A minibinder for an Akkermansia phosphoribosyltransferase

The binder covered a surface of an Akkermansia phosphoribosyltransferase where a largely nonpolar helical face met neighbouring strands and loops rich in polar and charged side chains. All structures and outcomes described here were predicted by a model, and none was measured in the laboratory.

Target sequence: MTYTITPLIAEDAICARVRELAASIDRAMAGKPYILLLLLNGALPFAAMLEKHLKSRPAVKAVKISSYAGMRNSGSVAWEGDCGDFQPDVPVLVVDDVLDTGATLDEVCRELKRRGAKEVLTAVAVDKHCCRKVPFEADYVAFTQGNDFLVGFGMDLDGNYRELPYIGKVVMADTVENSD

Starting binder, 64 residues: SKEEEAKAAVRALAKESGSRPSERKVRFLARLLAKNDALFRQFVEEPEKELVDAVRDYMRPPDN

Here is the predicted structure of the unmutated complex.
Amino acid sequence: MTYTITPLIAEDAICARVRELAASIDRAMAGKPYILLLLLNGALPFAAMLEKHLKSRPAVKAVKISSYAGMRNSGSVAWEGDCGDFQPDVPVLVVDDVLDTGATLDEVCRELKRRGAKEVLTAVAVDKHCCRKVPFEADYVAFTQGNDFLVGFGMDLDGNYRELPYIGKVVMADTVENSD
Amino acid sequence: SKEEEAKAAVRALAKESGSRPSERKVRFLARLLAKNDALFRQFVEEPEKELVDAVRDYMRPPDN
Repeated sequence: MTYTITPLIAEDAICARVRELAASIDRAMAGKPYILLLLLNGALPFAAMLEKHLKSRPAVKAVKISSYAGMRNSGSVAWEGDCGDFQPDVPVLVVDDVLDTGATLDEVCRELKRRGAKEVLTAVAVDKHCCRKVPFEADYVAFTQGNDFLVGFGMDLDGNYRELPYIGKVVMADTVENSD
Repeated sequence: SKEEEAKAAVRALAKESGSRPSERKVRFLARLLAKNDALFRQFVEEPEKELVDAVRDYMRPPDN
């Protein structure tokens, strides 16, 4: 089975857009302390670039969301990583790489509110809006894309390509030689 | 420098995990960690399990 990686969003476009989002977040936070909650693993490059361009200085917490395939009782997310409880006067900015069905981010936001947060905002590198299965909209979206399989900028195919500085899509090739 | 400290920490984790990441991957991870004070602290100075596990996952080769 062969495939190619076709570039979609160049590194300089990512940097420019992340700078714009950082400025928007700085304005919205208006100098208030807040938490940047980084959802590992894929969002690590996006969150790092975003934080690099923020003039605000959020407290950064990194967590991994455990998922249970169809057999769990409450639909709660389980996290790995100690976030503790949250305070209603401290906003939480949840940072993720791809928003597709919306199910994970919707549940994360609900769990944060159960833990005490009042203002929960979301930032994603890519919104695949066509793939929604629950009502959910992110507050900050760097790029909107279709339903292609994406790699680069933290996104992977079987553990590969996360370190590409651009966002690309996987295109299945029939009998064509690789020419990357 | 923070980048060199991060590079050393990434290489140490690779050795512990039996990974052999490319120099490009090591440089990518080190720069990412070095340019964010909170991530640098959570990986290099006071390691946090979830971040360490994420960096380990970034270094894992495909089966070949």

At the start, binder helix 2 laid Phe28 and Leu32 across target Leu44, Pro45 and Ala48. Helix 3 met the strand at target Val60, and helix 4 brought Asp57 and Tyr58 to target Asn41 and Arg162. Each mutant was compared with the template, the best design at that point. Below, target residues are identified as such, and all others belong to the binder.

The first mutant, p.Leu32Ser with p.Tyr58Ile, was predicted to destabilize the complex severely. Ser32 kept target Leu44 but lost target Pro45 and Ala48. Ile58 lacked the tyrosine's hydrogen bond to the target Asn41 backbone and its packing against target Leu44 and Pro45. Both mutations uncovered the same nonpolar patch, so either could have contributed.

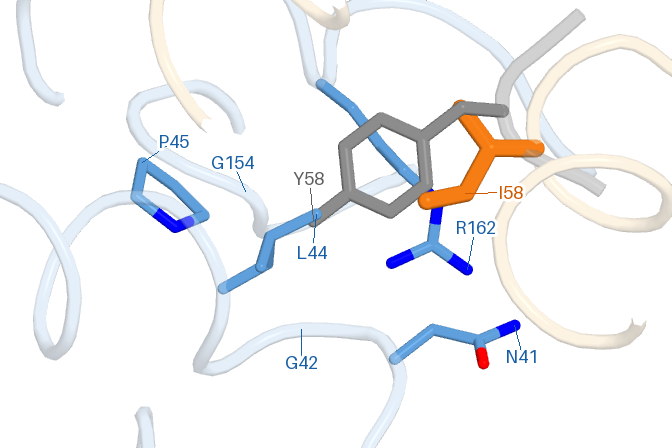
The p.Tyr58Ile site, with the old side chain gray, the new one orange, and target residues including Asn41, Leu44 and Arg162 blue. These views use one predicted model apiece and draw its polar contacts as dashes; the text counts only contacts that most of the models share.

Combining p.Leu32Ile with p.Glu50Ala left the ranking about the same, and the template was kept. Isoleucine reached the same nonpolar partners as leucine. In helix 4, Ala50 gave up a hydrogen bond to the target Gly81 backbone and only grazed that loop, suggesting that the glutamate added little net benefit.

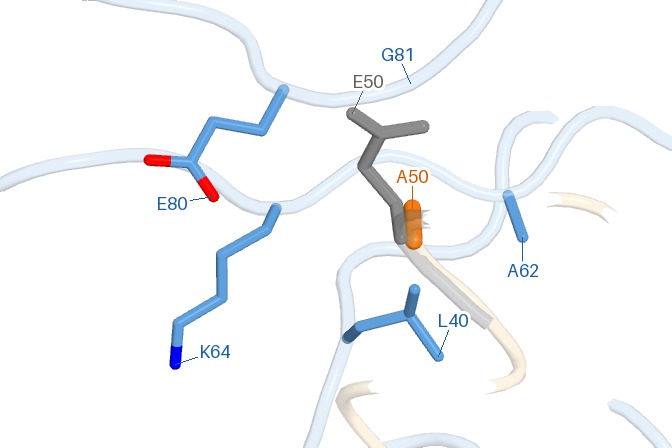
The p.Glu50Ala site with target Leu40, Ala62, Glu80 and Gly81.

Paired instead with p.Asn64Arg, p.Leu32Ile was again predicted to be roughly neutral, and neither mutation was adopted. Ile32 preserved the packing on target Leu44, Pro45 and Ala48, while the C-terminal residue made no lasting contact in either form. The patch appeared to tolerate a change in aliphatic branching.

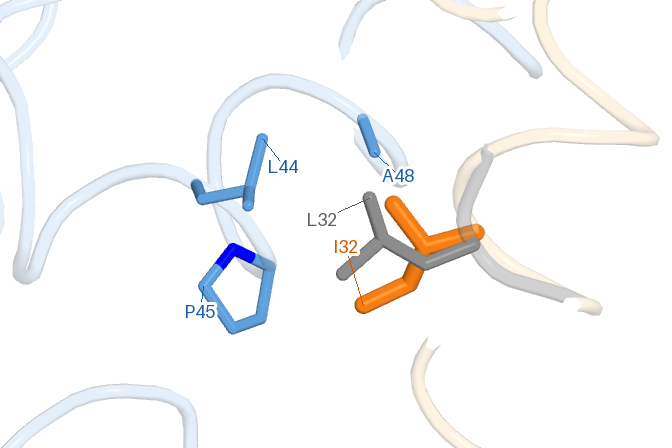
The p.Leu32Ile site with target Leu44, Pro45 and Ala48.

The mutant carrying p.Lys35His and p.Tyr58Glu was far less likely to bind, by the model. His35, in helix 2, relieved the close approach of like charges at target Lys52. Glu58 formed a salt bridge to target Arg162 and a hydrogen bond to target Asn41, but lost target Leu44 and Pro45. These polar contacts probably could not replace the aromatic packing and backbone hydrogen bond.

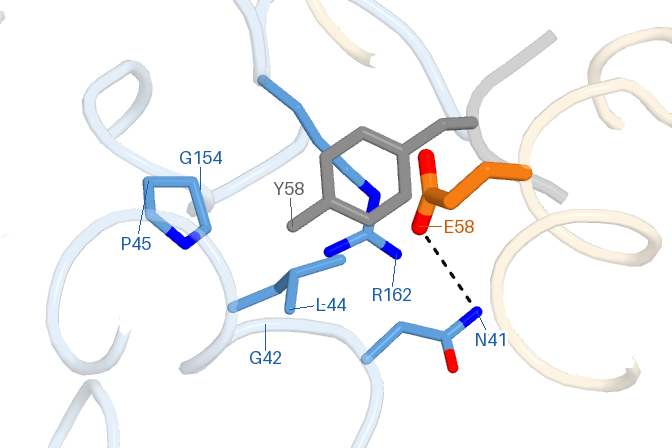
The p.Tyr58Glu site with target Asn41, Leu44, Pro45 and Arg162.

Introducing p.Asn36Arg and p.Ala54Tyr gave a design that ranked far worse. Asn36, in the loop after helix 2, had hydrogen-bonded to target Glu51, and Ala54 in helix 4 had rested against target Leu40 and Asn41. The model could not place this mutant reliably, so crowding by the larger side chains remained only a plausible explanation.

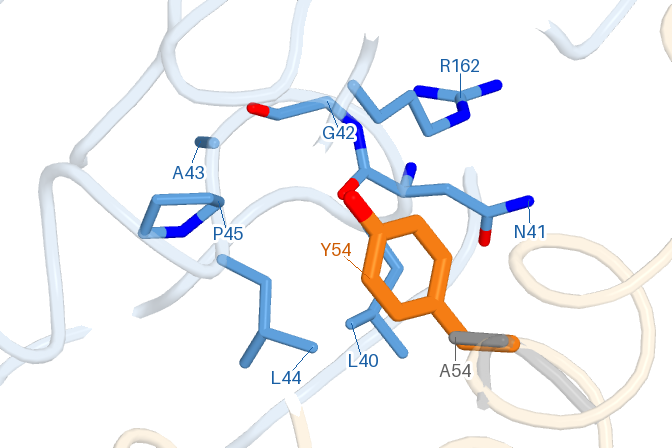
The p.Ala54Tyr site, with the mutant overlaid on the template's pose beside target Leu40, Asn41 and Leu44.

Together, p.Phe28Met and p.Ala38Leu were predicted to impair binding. Met28 traded target Pro45 for target Pro165, and Leu38 in helix 3 added contact with target Glu51. The binder shifted, and although Lys35 gained a salt bridge to target Glu11, Leu32 left target Leu44 and Ala48. The gains at the edge seemingly did not repay the loss of central packing.

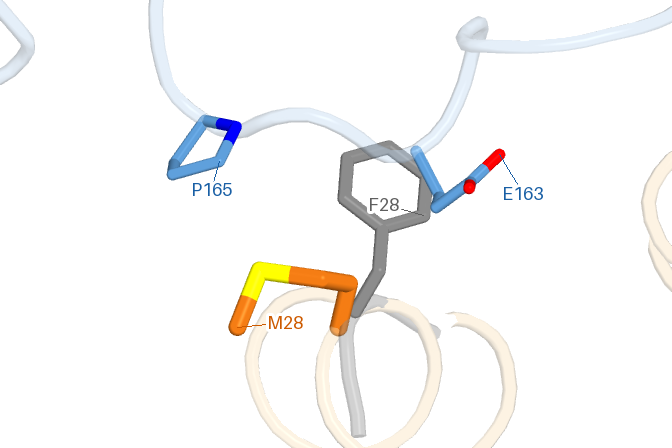
The p.Phe28Met site near target Glu163 and Pro165, with the template overlaid on the new pose.

The combination of p.Glu50His and p.Tyr58Trp ranked far worse. His50 reproduced the glutamate's contacts. Trp58 kept the tyrosine's packing and added target Gly154, but the hydrogen bond to the target Asn41 backbone disappeared, as did the salt bridge from Asp57 to target Arg162. This suggested that aromatic bulk alone was insufficient at position 58.

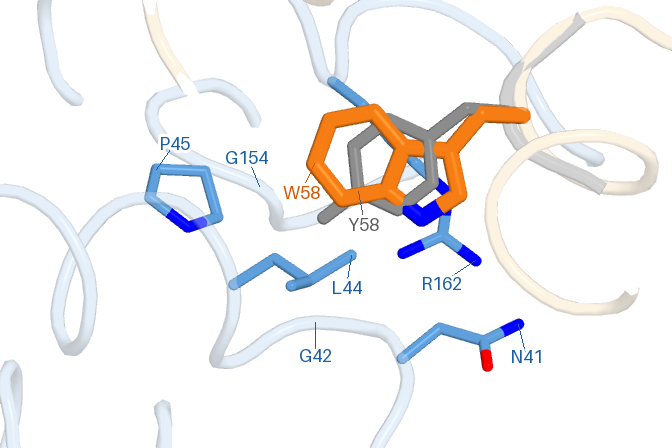
The p.Tyr58Trp site with target Asn41, Leu44, Gly154 and Arg162.

The mutations p.Lys35Ser and p.Pro62Ile were predicted to stabilize the complex, and both entered the template. Lys35 had held a positive charge near target Lys52, whereas the small, neutral serine only brushed that helix. Position 62, in the tail, skimmed target Asn160 before and after. Relief of repulsion was the likelier explanation, although neither mutation was tested alone.

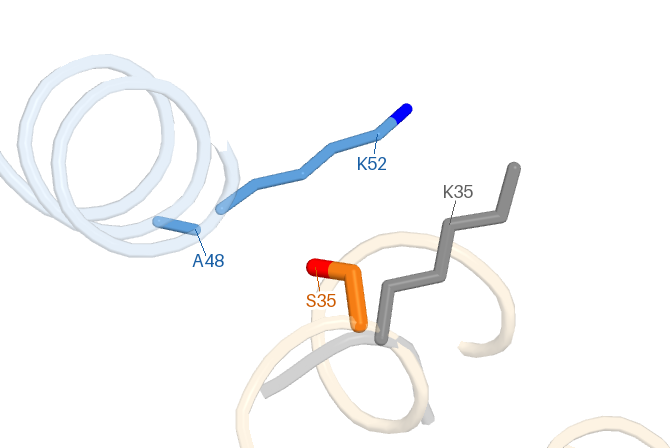
The p.Lys35Ser site with target Ala48 and Lys52.

On this template, p.Arg24Tyr with p.Tyr58Ser was predicted to impair binding greatly. In helix 2, the salt bridge from Arg24 to target Glu163 was lost, and the binder shifted, with Tyr24 meeting target Glu51 and Lys52. Ser58 retained only target Leu44, probably being too short to span the tyrosine's site.

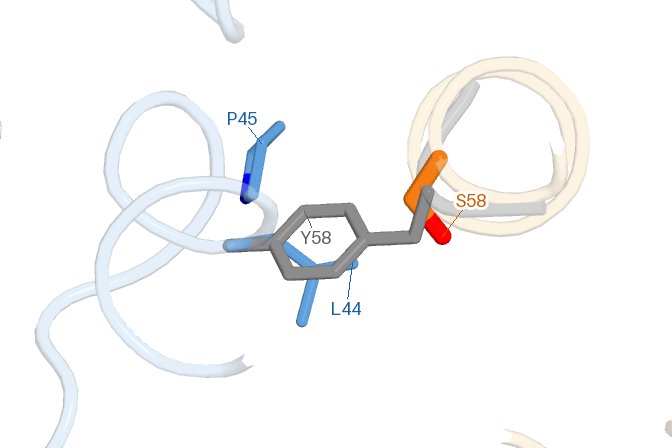
The p.Tyr58Ser site near target Leu44 and Pro45, with the template overlaid on the new pose.

The mutant with p.Tyr58Lys and p.Pro61Gln ranked far worse. It sat differently on the target, with Lys58 against target Leu44 and Ala48 and the tail residue Gln61 just reaching target Glu163. A flexible cation may have been ill suited to the original site beside target Arg162, but the rearrangement obscured the individual effects.

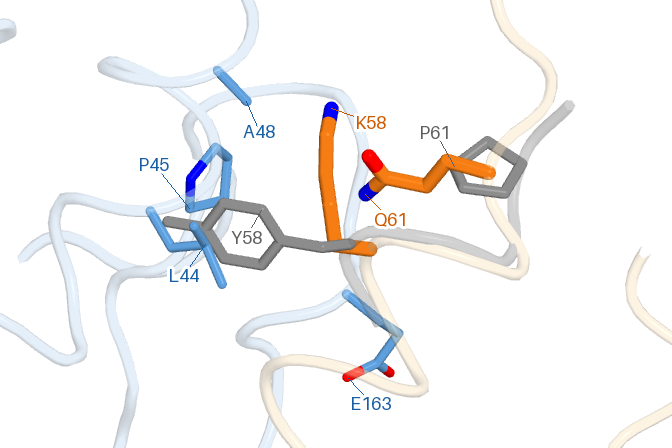
The p.Tyr58Lys and p.Pro61Gln sites near target Leu44, Ala48 and Glu163, with the template overlaid on the new pose.

With p.Asn36Lys and p.Pro61Thr, the design was less likely to bind, by the model. The binder again took a different pose. Lys36 lost the asparagine's hydrogen bond to target Glu51 and lay loosely near target Ala62, Asp82 and Cys83, while position 61 moved from target Asn160 to target Glu163. The contacts did not reveal which mutation drove the move.

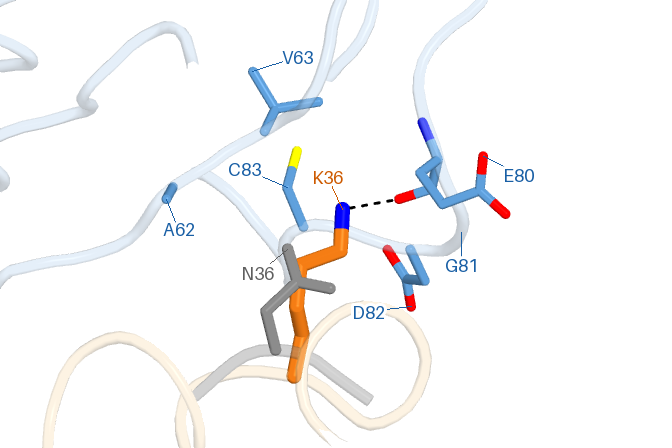
The p.Asn36Lys site near target Ala62, Asp82 and Cys83, with the template overlaid on the new pose.

Pairing p.Phe28Glu with p.Tyr58Phe was predicted to destabilize the complex markedly. Phe58 kept all the tyrosine's packing partners but had no hydroxyl to offer the target Asn41 backbone. Glu28 lost target Pro45 and placed an acid against target Glu163. The missing hydrogen bond, the replacement of a ring by a charge, or both could have been responsible.

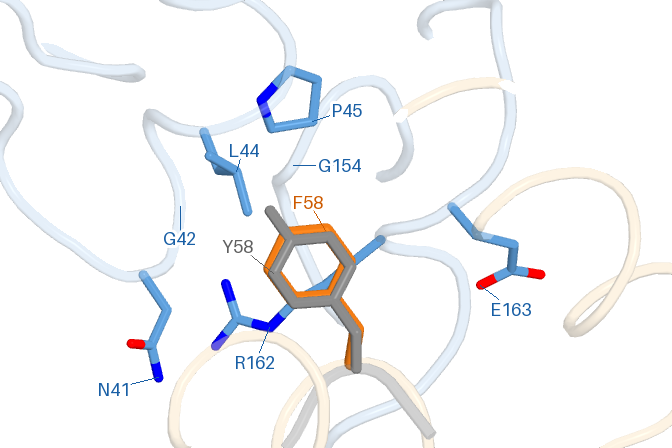
The p.Tyr58Phe site with target Asn41, Leu44, Pro45 and Arg162.

The mutant combining p.Asn36Ser and p.Ile62Pro ranked better and became the template. Ser36 kept the hydrogen bond to target Glu51 with less bulk, and the restored Pro62 settled against target Asn160. Meanwhile, Asp57 switched its salt bridge from target Arg162 to target Lys64, and Arg24 lost its bridge to target Glu163. An easier fit of the loop or a stiffer tail might have accounted for the gain.

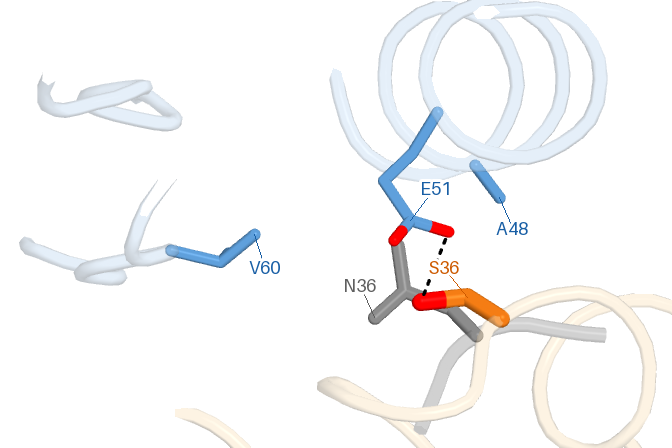
The p.Asn36Ser site with target Ala48, Glu51 and Val60.

Next, p.Arg24His with p.Ser36His made the design far less likely to bind, by the model. His24 lay more closely against target Glu163 than the arginine had, and His36 still hydrogen-bonded to target Glu51. Elsewhere, Phe28 lost target Pro45, and Asp57 lost its salt bridge to target Lys64. These modest changes did not fully explain so large a decline.

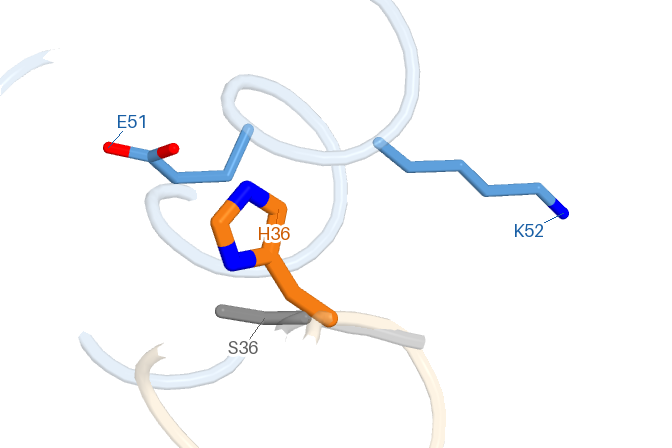
The p.Ser36His site with target Glu51 and Lys52.

The helix 4 mutations p.Asp53Asn and p.Tyr58Arg were predicted to impair binding. Position 53 had no persistent contact in either form. Arg58 preserved the hydrogen bond to the target Asn41 backbone and the packing on target Leu44, which may have limited the damage. However, it brought a positive charge close to target Arg162, and Asp57 lost its hydrogen bond to target Asn41.

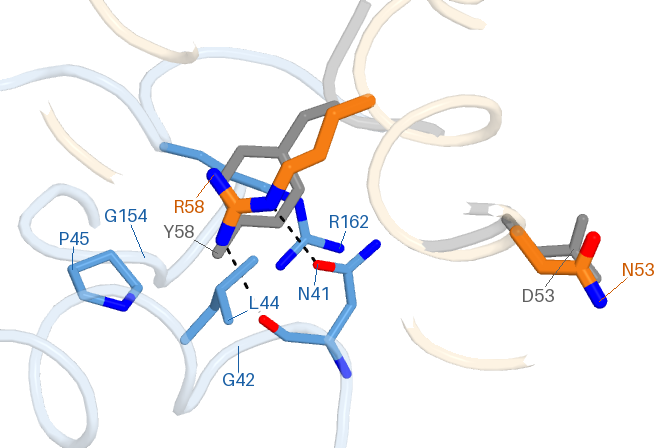
The p.Tyr58Arg and p.Asp53Asn sites with target Asn41, Leu44 and Arg162.

The design bearing p.Phe28Asn and p.Leu51Phe ranked worse. In helix 4, Phe51 kept the leucine's contact with target Leu44 and extended to target Leu38 and Ala62. Asn28, however, lost target Pro45, and Leu32 lost target Ala48. The added strand contacts apparently did not offset poorer packing by helix 2.

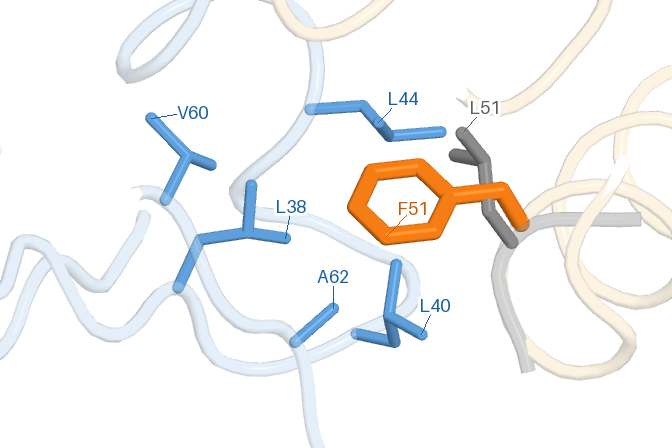
The p.Leu51Phe site with target Leu38, Leu44 and Ala62.

Combining p.Ser19Leu with p.Leu32Phe was predicted to improve binding, and both mutations were retained. Phe32 kept target Pro45 and Ala48 and exchanged target Leu44 for target Met49 and Phe153. Leu39 and Leu51 also left target Leu44, but Phe28 gained target Phe153, and Arg31 formed a salt bridge to target Glu11. Loop position 19 made no stable contact before or after, so the new aromatic cluster was the more evident explanation, though an indirect effect of Leu19 could not be excluded.

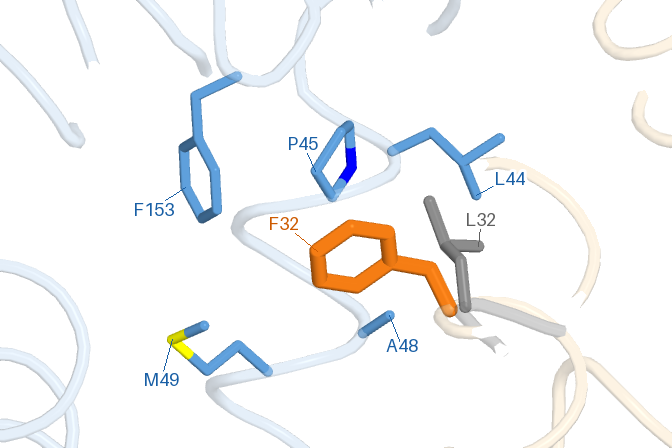
The p.Leu32Phe site with target Pro45, Ala48, Met49 and Phe153.

This mutant was the best design overall. It differed from the start by p.Ser19Leu, p.Leu32Phe, p.Lys35Ser and p.Asn36Ser, ranked far better than the start, and had a confidently predicted interface.

Final binder: SKEEEAKAAVRALAKESGLRPSERKVRFLARFLASSDALFRQFVEEPEKELVDAVRDYMRPPDN

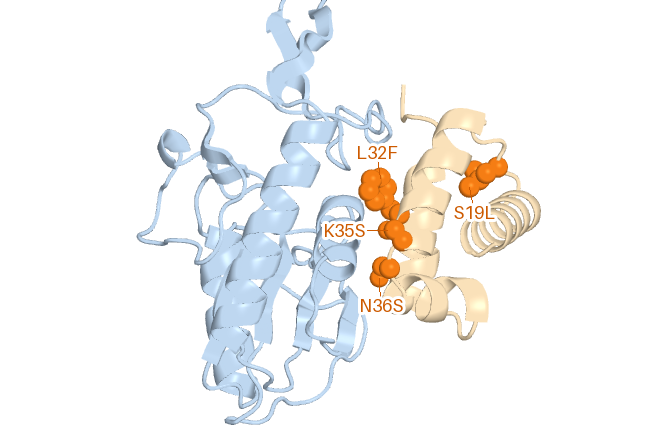
The final complex, with the target pale blue, the binder pale orange, and side chains that differ from the start as orange spheres.

Because mutations came in pairs, the preferences at single positions were inferences. The predictions most consistently favored tyrosine at binder position 58, where it combined packing against target Leu44 and Arg162 with a hydrogen bond to the target Asn41 backbone, without adding charge. Every mutant that replaced it ranked lower. They also favored phenylalanine at position 28 and a substantial nonpolar side chain at position 32, with phenylalanine in the best design, to cover target Pro45, Ala48, Met49 and Phe153.

Around this core, the predictions favored a small neutral residue at position 35 beside target Lys52 and a small hydrogen-bonding residue at position 36 facing target Glu51. The best design also kept Ala54 against target Leu40 and Asp57 between target Asn41 and Lys64, whereas position 50 tolerated alanine. Features to avoid, by the model, were polar residues at positions 28 and 32, bulky residues at positions 36 and 54, and positive charges close to target Lys52 or Arg162.